# A minibinder for a pikeperch endonuclease/exonuclease/phosphatase domain

The target is an endonuclease/exonuclease/phosphatase domain-containing protein from the pikeperch, Sander lucioperca. Its site is a stretch of largely hydrophobic strands, including Leu28, Ile30, Ile41 and Phe71, with polar Asn43 among them and charged Arg12, Lys21 and Asp137 around them.

Target sequence: MWPGTKIADGTRFVRVQLVYKDDKGRVLIIDCEYNDCSLRILNIYAPNVDTERKIFFKSLHKWYSGNMLFFGDFNVAQTPNDLSMNNIFKGDVSRNELKELMRKNNLCDVWRTTYPKQRTFSRRQMVLQVLKQSRIDLCLVST

The starting design is a 79-residue minibinder with three helices.

Starting sequence: SSAEIFLDLFDAFMKVLEDNGVDEPSVKSLFSMFKSVPYSFFFDDPEEFSELTKFLRERVEEFLEKQKKKKKKKKKKKK

Co-folded model of the target and the binder:
Amino acid sequence: MWPGTKIADGTRFVRVQLVYKDDKGRVLIIDCEYNDCSLRILNIYAPNVDTERKIFFKSLHKWYSGNMLFFGDFNVAQTPNDLSMNNIFKGDVSRNELKELMRKNNLCDVWRTTYPKQRTFSRRQMVLQVLKQSRIDLCLVST
Amino acid sequence: SSAEIFLDLFDAFMKVLEDNGVDEPSVKSLFSMFKSVPYSFFFDDPEEFSELTKFLRERVEEFLEKQKKKKKKKKKKKK
Repeated sequence: MWPGTKIADGTRFVRVQLVYKDDKGRVLIIDCEYNDCSLRILNIYAPNVDTERKIFFKSLHKWYSGNMLFFGDFNVAQTPNDLSMNNIFKGDVSRNELKELMRKNNLCDVWRTTYPKQRTFSRRQMVLQVLKQSRIDLCLVST
Repeated sequence: SSAEIFLDLFDAFMKVLEDNGVDEPSVKSLFSMFKSVPYSFFFDDPEEFSELTKFLRERVEEFLEKQKKKKKKKKKKKK
């Protein structure tokens, strides 16, 4: 049994229900109420392979709701500012699909909206003893 | 506070997982997401974020350990 992170306080997320869960930990979706508003929250762990990731993002359109929060690892950089200077901004077939998902679901990247020009990273990797950094963990909210 | 909201959200997801069938990939994915969110989005103090992630790690590891004991016997553990 999960003991919770708080001992004395109640939770602000009420009437929490599972909407969907896949078998690989890539998608976990709940519906809940927060401050008397209905909210759909998606925890995302996108595939590493860009062709699989494109299909994965396409599959997310069906979960549309008017008030959404996406939270997790999208595994793709949106702009060159989301990569460290030593990290090449490569083509990625899933990138336009993520852009379409955000456009069609009226989502904005909260961090990039708040800080349009700042270079900040969510991931560090040593690749052949070279440190590479990227911002691929995103918070997307309904506009 | 932002930390309280963040922790409440983590608890909501964990309760849903417990009620609908816990699996290790989903728990690890959820913790990974909470660990990697930039601290400036949720916390003013980097030390508070570090303490929070340490706290969550301990709770998650304890929970997963208890889940493994409940299964008694193992069949296939590797994927």

Every structure and outcome here comes from computational prediction, and none from experiment. Each mutant is built on the best design so far, the incumbent, and compared with it.

## Phe6 to Gln

Changing Phe6 to Gln in the binder's first helix is predicted to be deleterious. Neither side chain keeps a steady hold on the target, so the contacts do not explain the loss. The ring may help support the binder's own fold.

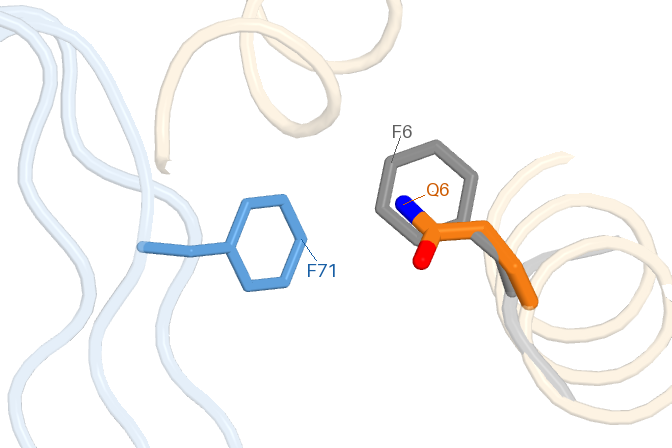
Phe6 to Gln near the target's Phe71, with the old side chain gray, the new one orange and target residues blue. The close-ups each come from a single predicted structure, whose polar contacts are dashed; the text goes by what most predictions agree on, which may be fewer bonds.

## Phe13 to Ile and Val16 to Trp

This pair of first-helix substitutions scores far below the incumbent. Originally, the binder's Phe13 lies against the target's Leu28, Ile30, Ile41 and Asn43, and its Val16 against the target's Val16, Leu18 and Ile30. The mutant cannot be placed reliably on the target. A bulky tryptophan may crowd this surface, but either change could be responsible.

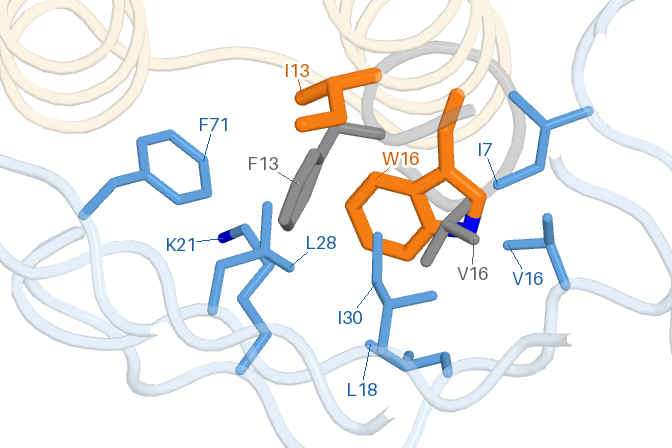
Phe13 to Ile and Val16 to Trp, with the target's Val16, Leu18, Leu28 and Ile30.

## Leu9 to Phe

Leu9 to Phe is predicted to be neutral. The first-helix leucine meets the target's Phe13, Ile41 and Phe71, and the ring keeps these partners while adding Leu69. The patch apparently has room for a larger hydrophobe without rewarding it, and Leu9 stays.

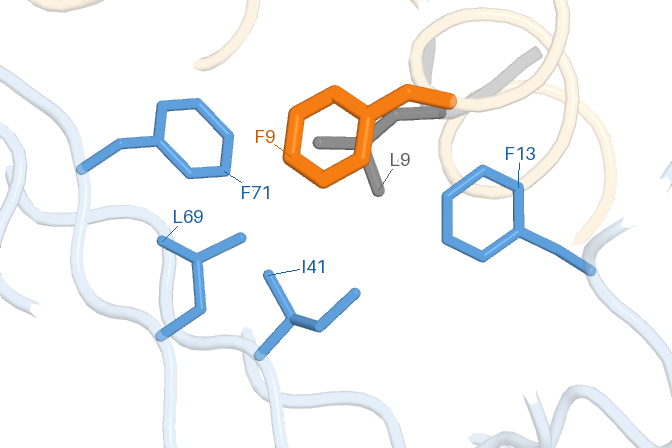
Leu9 to Phe, with the target's Phe13, Ile41, Leu69 and Phe71.

## Glu18 to Leu

With Glu18 changed to Leu, predicted affinity decreases. The glutamate, in the first helix, accepts hydrogen bonds from the backbone of the target's Met1 and Trp2. Leucine's side chain cannot form them and finds no lasting partner, which probably accounts for the decline.

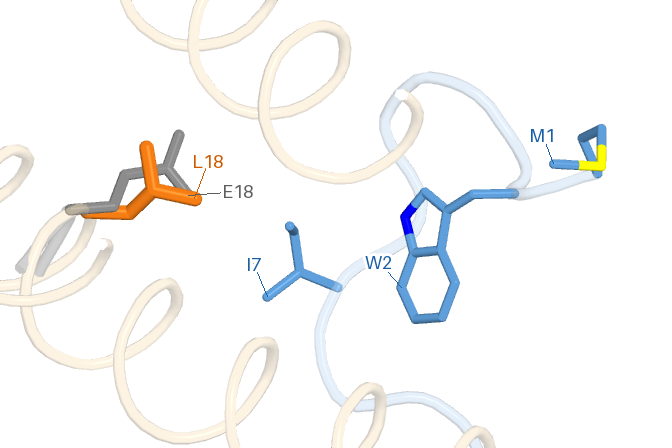
Glu18 to Leu beside the target's Met1 and Trp2.

## Met33 to Ser

Met33 to Ser, in the second helix, is predicted to be beneficial. Methionine rests against the target's Phe71, while serine retains that contact and adds a hydrogen bond to the target's Asn43. The binder shifts, bringing its Val37 to the target's Asp137 and Leu138 and its Phe41 to Trp111, although its Leu9 leaves Ile41 and Phe71. A small polar group seems to let this helix seat better. The mutant becomes the incumbent.

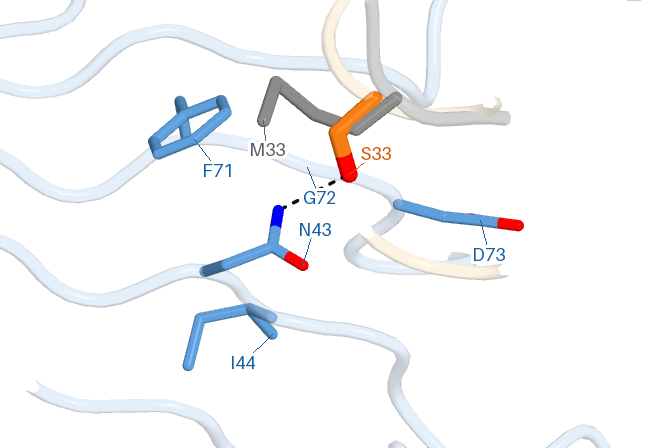
Met33 to Ser, with the target's Asn43 and Phe71.

## Phe34 to Val and Ser36 to Tyr

Together, these second-helix substitutions score about level with the incumbent. Valine gives up the contact of Phe34 with the target's Phe71, while tyrosine reaches the target's Arg123 as well as Asp137, which serine already touches. The binder also moves. Gains and losses may cancel, and neither substitution is kept.

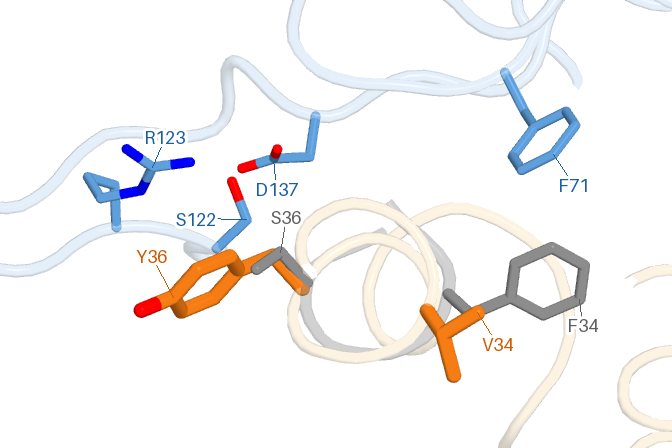
Phe34 to Val and Ser36 to Tyr, with the target's Phe71, Arg123 and Asp137.

## Phe41 to Leu

Predicted affinity is essentially unchanged by Phe41 to Leu. Late in the second helix, the ring touches the target's Val110 and Trp111, whereas leucine reaches only Val110. A smaller hydrophobe appears sufficient, but Phe41 remains.

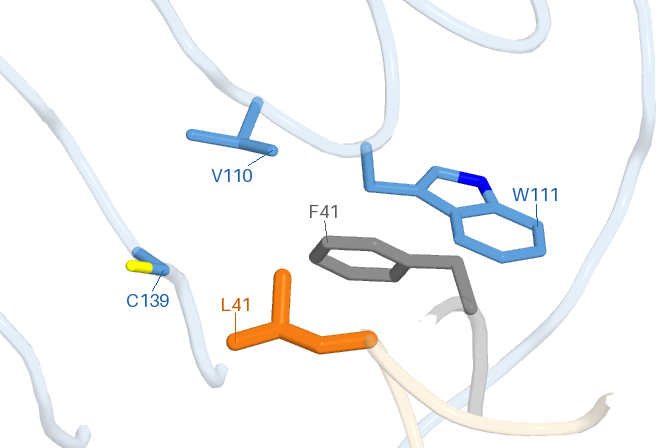
Phe41 to Leu near the target's Val110 and Trp111, with the old binder superposed on the new pose.

## Ser1 to Lys and Leu30 to Phe

This mutant is predicted to be strongly deleterious, and no dependable binding arrangement emerges. In the incumbent, the terminal Ser1 only grazes the target's Arg12, and Leu30 in the second helix sits against the target's Asn43. Crowding by the new ring is plausible, as is repulsion between lysine and Arg12, and the pair cannot separate them.

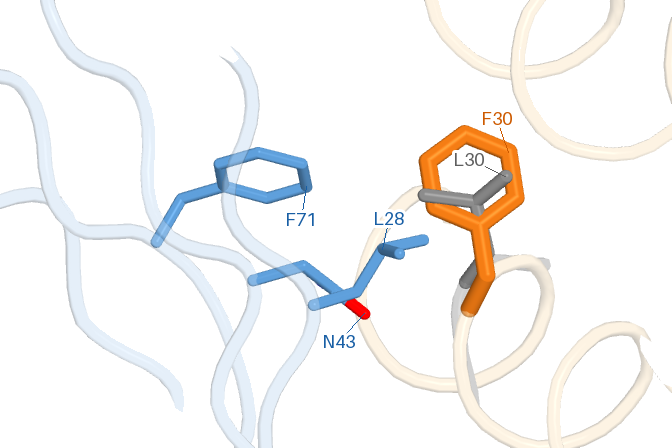
Leu30 to Phe, with the target's Leu28, Asn43 and Phe71.

## Phe13 to Arg and Ser33 to Ala

Combining Phe13 to Arg with Ser33 to Ala is expected to hurt. Arginine abandons the ring's contacts with the target's Leu28, Ile30, Ile41 and Phe71 and bonds to Asn43 instead. Alanine still touches Phe71 but lacks the hydroxyl that bound Asn43, and the pose changes. Both the charge on a hydrophobic surface and the missing hydroxyl could contribute.

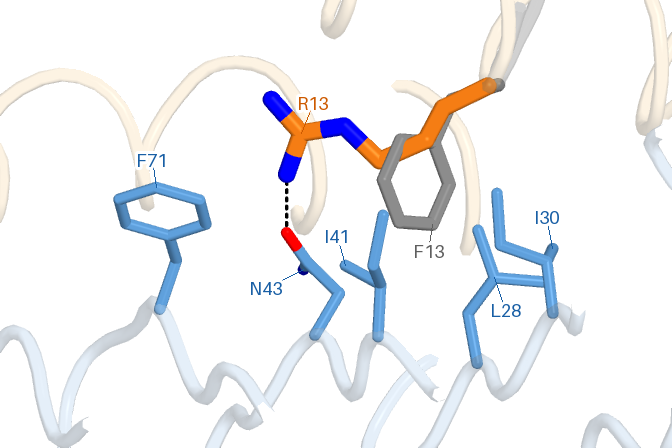
Phe13 to Arg, with the target's Leu28, Ile30, Ile41, Asn43 and Phe71.

## Ser26 to Arg

Ser26 to Arg makes little predicted difference. Early in the second helix, serine brushes the target's loop around Asp22. Arginine forms a salt bridge to Asp22 and hydrogen bonds to nearby backbone, but approaches the target's like-charged Lys21, whose salt bridge with the binder's Asp23 disappears. One ion pair seems simply to replace another, and Ser26 is retained.

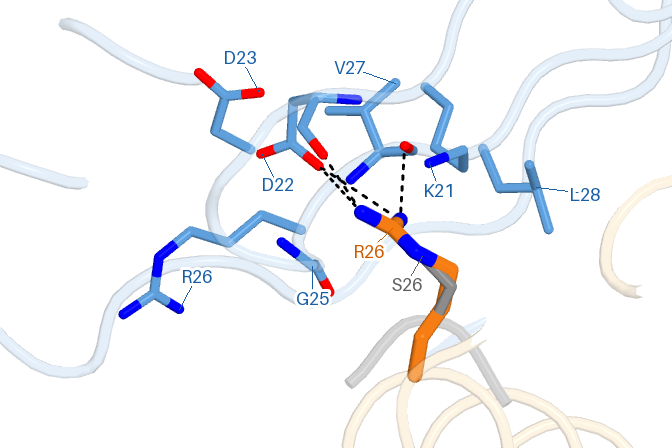
Ser26 to Arg, with the target's Lys21, Asp22, Gly25 and Val27.

## Pro25 to Thr

The Pro25 to Thr mutant scores below the incumbent. Proline leans on the target's Lys24, whereas threonine has no consistent partner. The binder shifts, and its Ser29 loses a hydrogen bond to the backbone of the target's Gly25. Proline's rigidity may help position the start of the second helix.

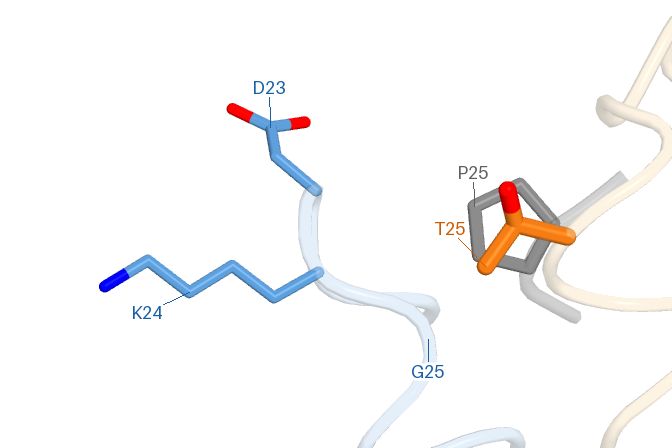
Pro25 to Thr beside the target's Lys24 and Gly25.

## Leu9 to Val

Shortening Leu9 to Val lowers predicted affinity. In the incumbent, leucine touches only the target's Phe13, and valine actually adds Phe71, so the local contacts offer no explanation. Valine is less suited to a helix than leucine or the tolerated phenylalanine, which may matter.

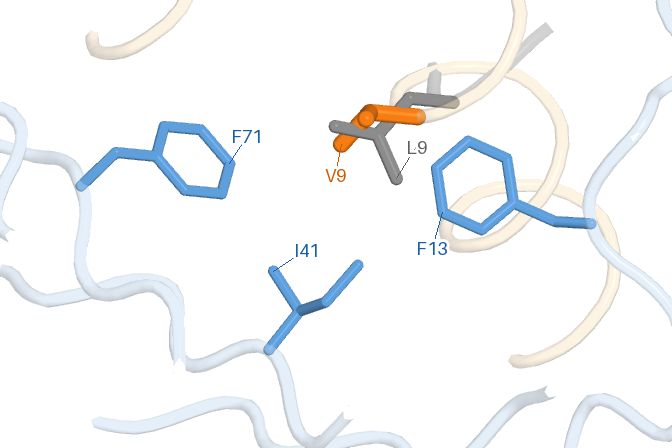
Leu9 to Val, with the target's Phe13, Ile41 and Phe71.

## Ser40 to Val

Predicted affinity increases with Ser40 to Val. Serine, late in the second helix, hardly reaches the target's Trp111, but valine nestles against Val110, Trp111 and Cys139. The binder's Tyr39 also meets Trp111, while its Phe41 leaves Val110 and Trp111. This nonpolar patch probably suits methyl groups better than a hydroxyl. Val40 joins Ser33 in the incumbent.

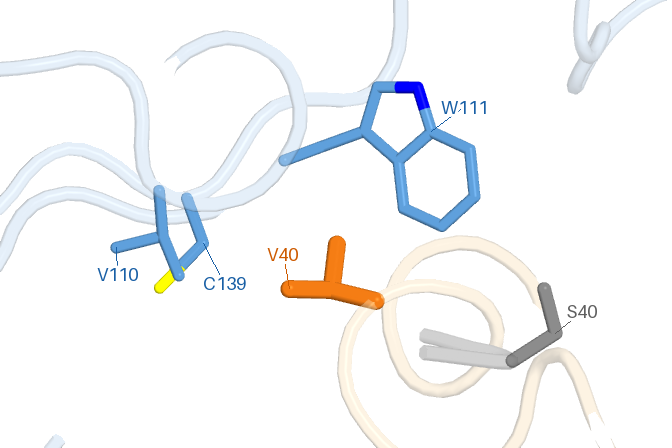
Ser40 to Val by the target's Val110, Trp111 and Cys139, with the old binder superposed on the new pose.

## Asp23 to Ala, Ser36 to Arg and Phe41 to Glu

This triple mutant is predicted to be deleterious. Alanine, in the loop after the first helix, removes the salt bridge to the target's Lys21, and glutamate forfeits the ring's contact with the target's Cys139. Arginine turns a simple contact with the target's Asp137 into a salt bridge, but lies close to the target's positive Arg123. Any of the three could contribute to the decline.

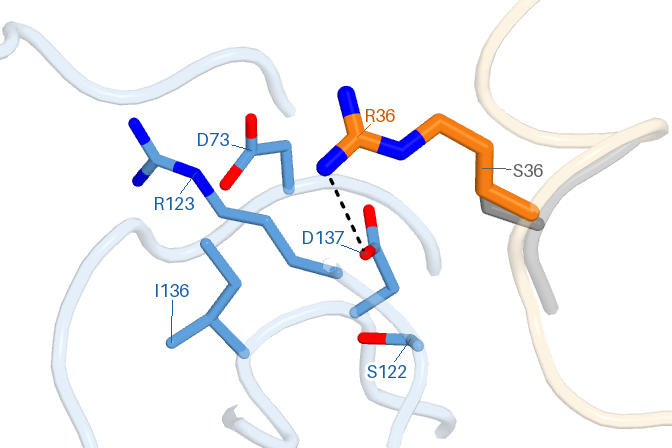
Ser36 to Arg, with the target's Ser122, Arg123 and Asp137.

## Ala12 to Leu

Ala12 to Leu is expected to hurt. Alanine, in the first helix, touches the target's Val16, and leucine extends to the target's Phe13 and Ile30 too. Elsewhere, the binder's Ile5 loses the target's Arg12, and its Tyr39 loses Trp111 and a hydrogen bond to Arg135. The extra bulk may disturb how the whole binder sits.

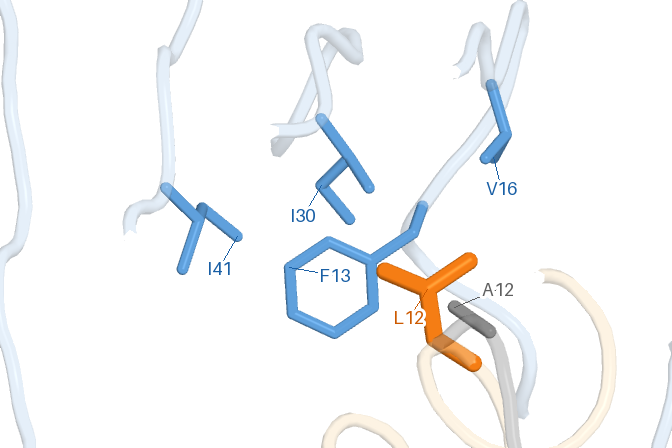
Ala12 to Leu, with the target's Phe13, Val16 and Ile30.

## Leu9 to Met, Phe13 to Tyr and Ser36 to Arg

Predicted affinity falls sharply with these three substitutions. Methionine adds the target's Ile41 and Phe71 to leucine's contact with the target's Phe13. Tyrosine keeps the old ring's partners and hydrogen-bonds to the backbone of the target's Leu28, Ile41 and Asn43, while arginine again pairs with Asp137. These richer contacts do not explain the result. Burying a hydroxyl may be costly, but no substitution is tested alone.

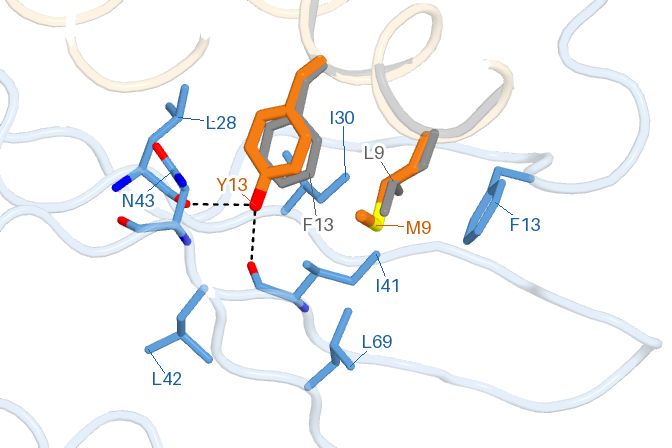
Phe13 to Tyr and Leu9 to Met, with the target's Phe13, Leu28, Ile30, Ile41 and Asn43.

## Leu30 to Val, Ser36 to Gly and Arg59 to Lys

This combination scores above the incumbent. Val30 and Gly36 only skim the target's Asn43 and Asp137, which their predecessors contact more fully. Position 59, in the third helix, has no steady target partner with either residue. Meanwhile, the binder's Ser29 gains a hydrogen bond to Asn43 and its Leu9 regains Phe71. Smaller side chains may let the second helix settle, although credit belongs to the set. All three are carried forward.

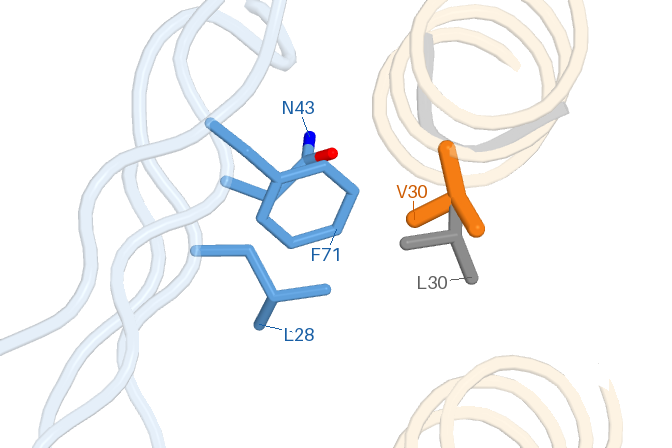
Leu30 to Val, with the target's Leu28, Asn43 and Phe71.

## Phe13 to Leu and Tyr39 to Lys

Phe13 to Leu with Tyr39 to Lys is expected to help. Leucine keeps the target's Leu28 and Ile30 but releases Ile41, Asn43 and Phe71. Lysine keeps only the target's Ser122, giving up tyrosine's other contacts, including hydrogen bonds to Arg135 and the Asp137 backbone. The binder's Phe6 now reaches Phe71, its Leu9 reaches Ile41, and its Val40 backbone bonds to Trp111 as that residue leaves Val110 and Cys139. Neighbours may fit better once the rings are gone, though the separate effects are unknown. Both substitutions are kept.

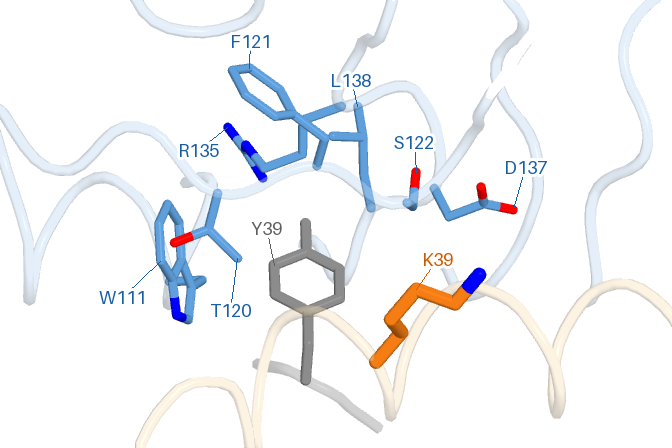
Tyr39 to Lys, with the target's Trp111, Ser122, Arg135 and Asp137.

## The final design

The best design overall carries Leu13, Val30, Ser33, Gly36, Lys39, Val40 and Lys59. It scores far above the start, and its interface is predicted with confidence.

Final sequence: SSAEIFLDLFDALMKVLEDNGVDEPSVKSVFSSFKGVPKVFFFDDPEEFSELTKFLREKVEEFLEKQKKKKKKKKKKKK

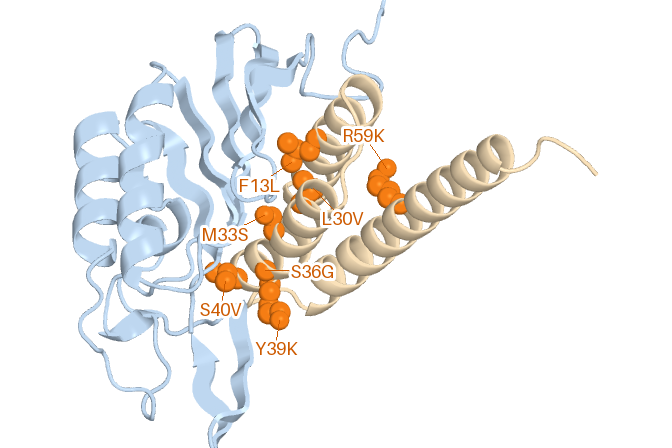
The final complex, with the target pale blue, the binder pale orange and side chains that differ from the start as orange spheres.

## What this target wants

The predictions favor a nonpolar first-helix face across the target's strands, built from the binder's Phe6, Leu9, Ala12, Leu13 and Val16. Position 9 accepts leucine or phenylalanine, and position 12 does better as alanine than as leucine.

On the second helix, they favor small side chains. The binder's Ser29 and Ser33 offer hydroxyls to the target's Asn43, with Val30 and Gly36 nearby and Pro25 early in the helix. Further along, the binder's Val37 meets the target's Phe71, while Val40 and Phe41 supply hydrophobic surface around the target's Trp111. At the edges, the binder's Glu4 and Asp8 pair with the target's Arg12, and its Asp23 with Lys21. Glu18 is also preferred to leucine, although its early contacts are absent from the final model.

The predictions discourage Gln6, Val9, Leu12 and Thr25 in the binder. Trp16, Phe30, Arg36 and arginine or tyrosine at 13 also warrant caution, though each appears only alongside other changes. On this surface, added contacts often bring no predicted gain, and a smaller residue that lets its neighbours settle can serve better.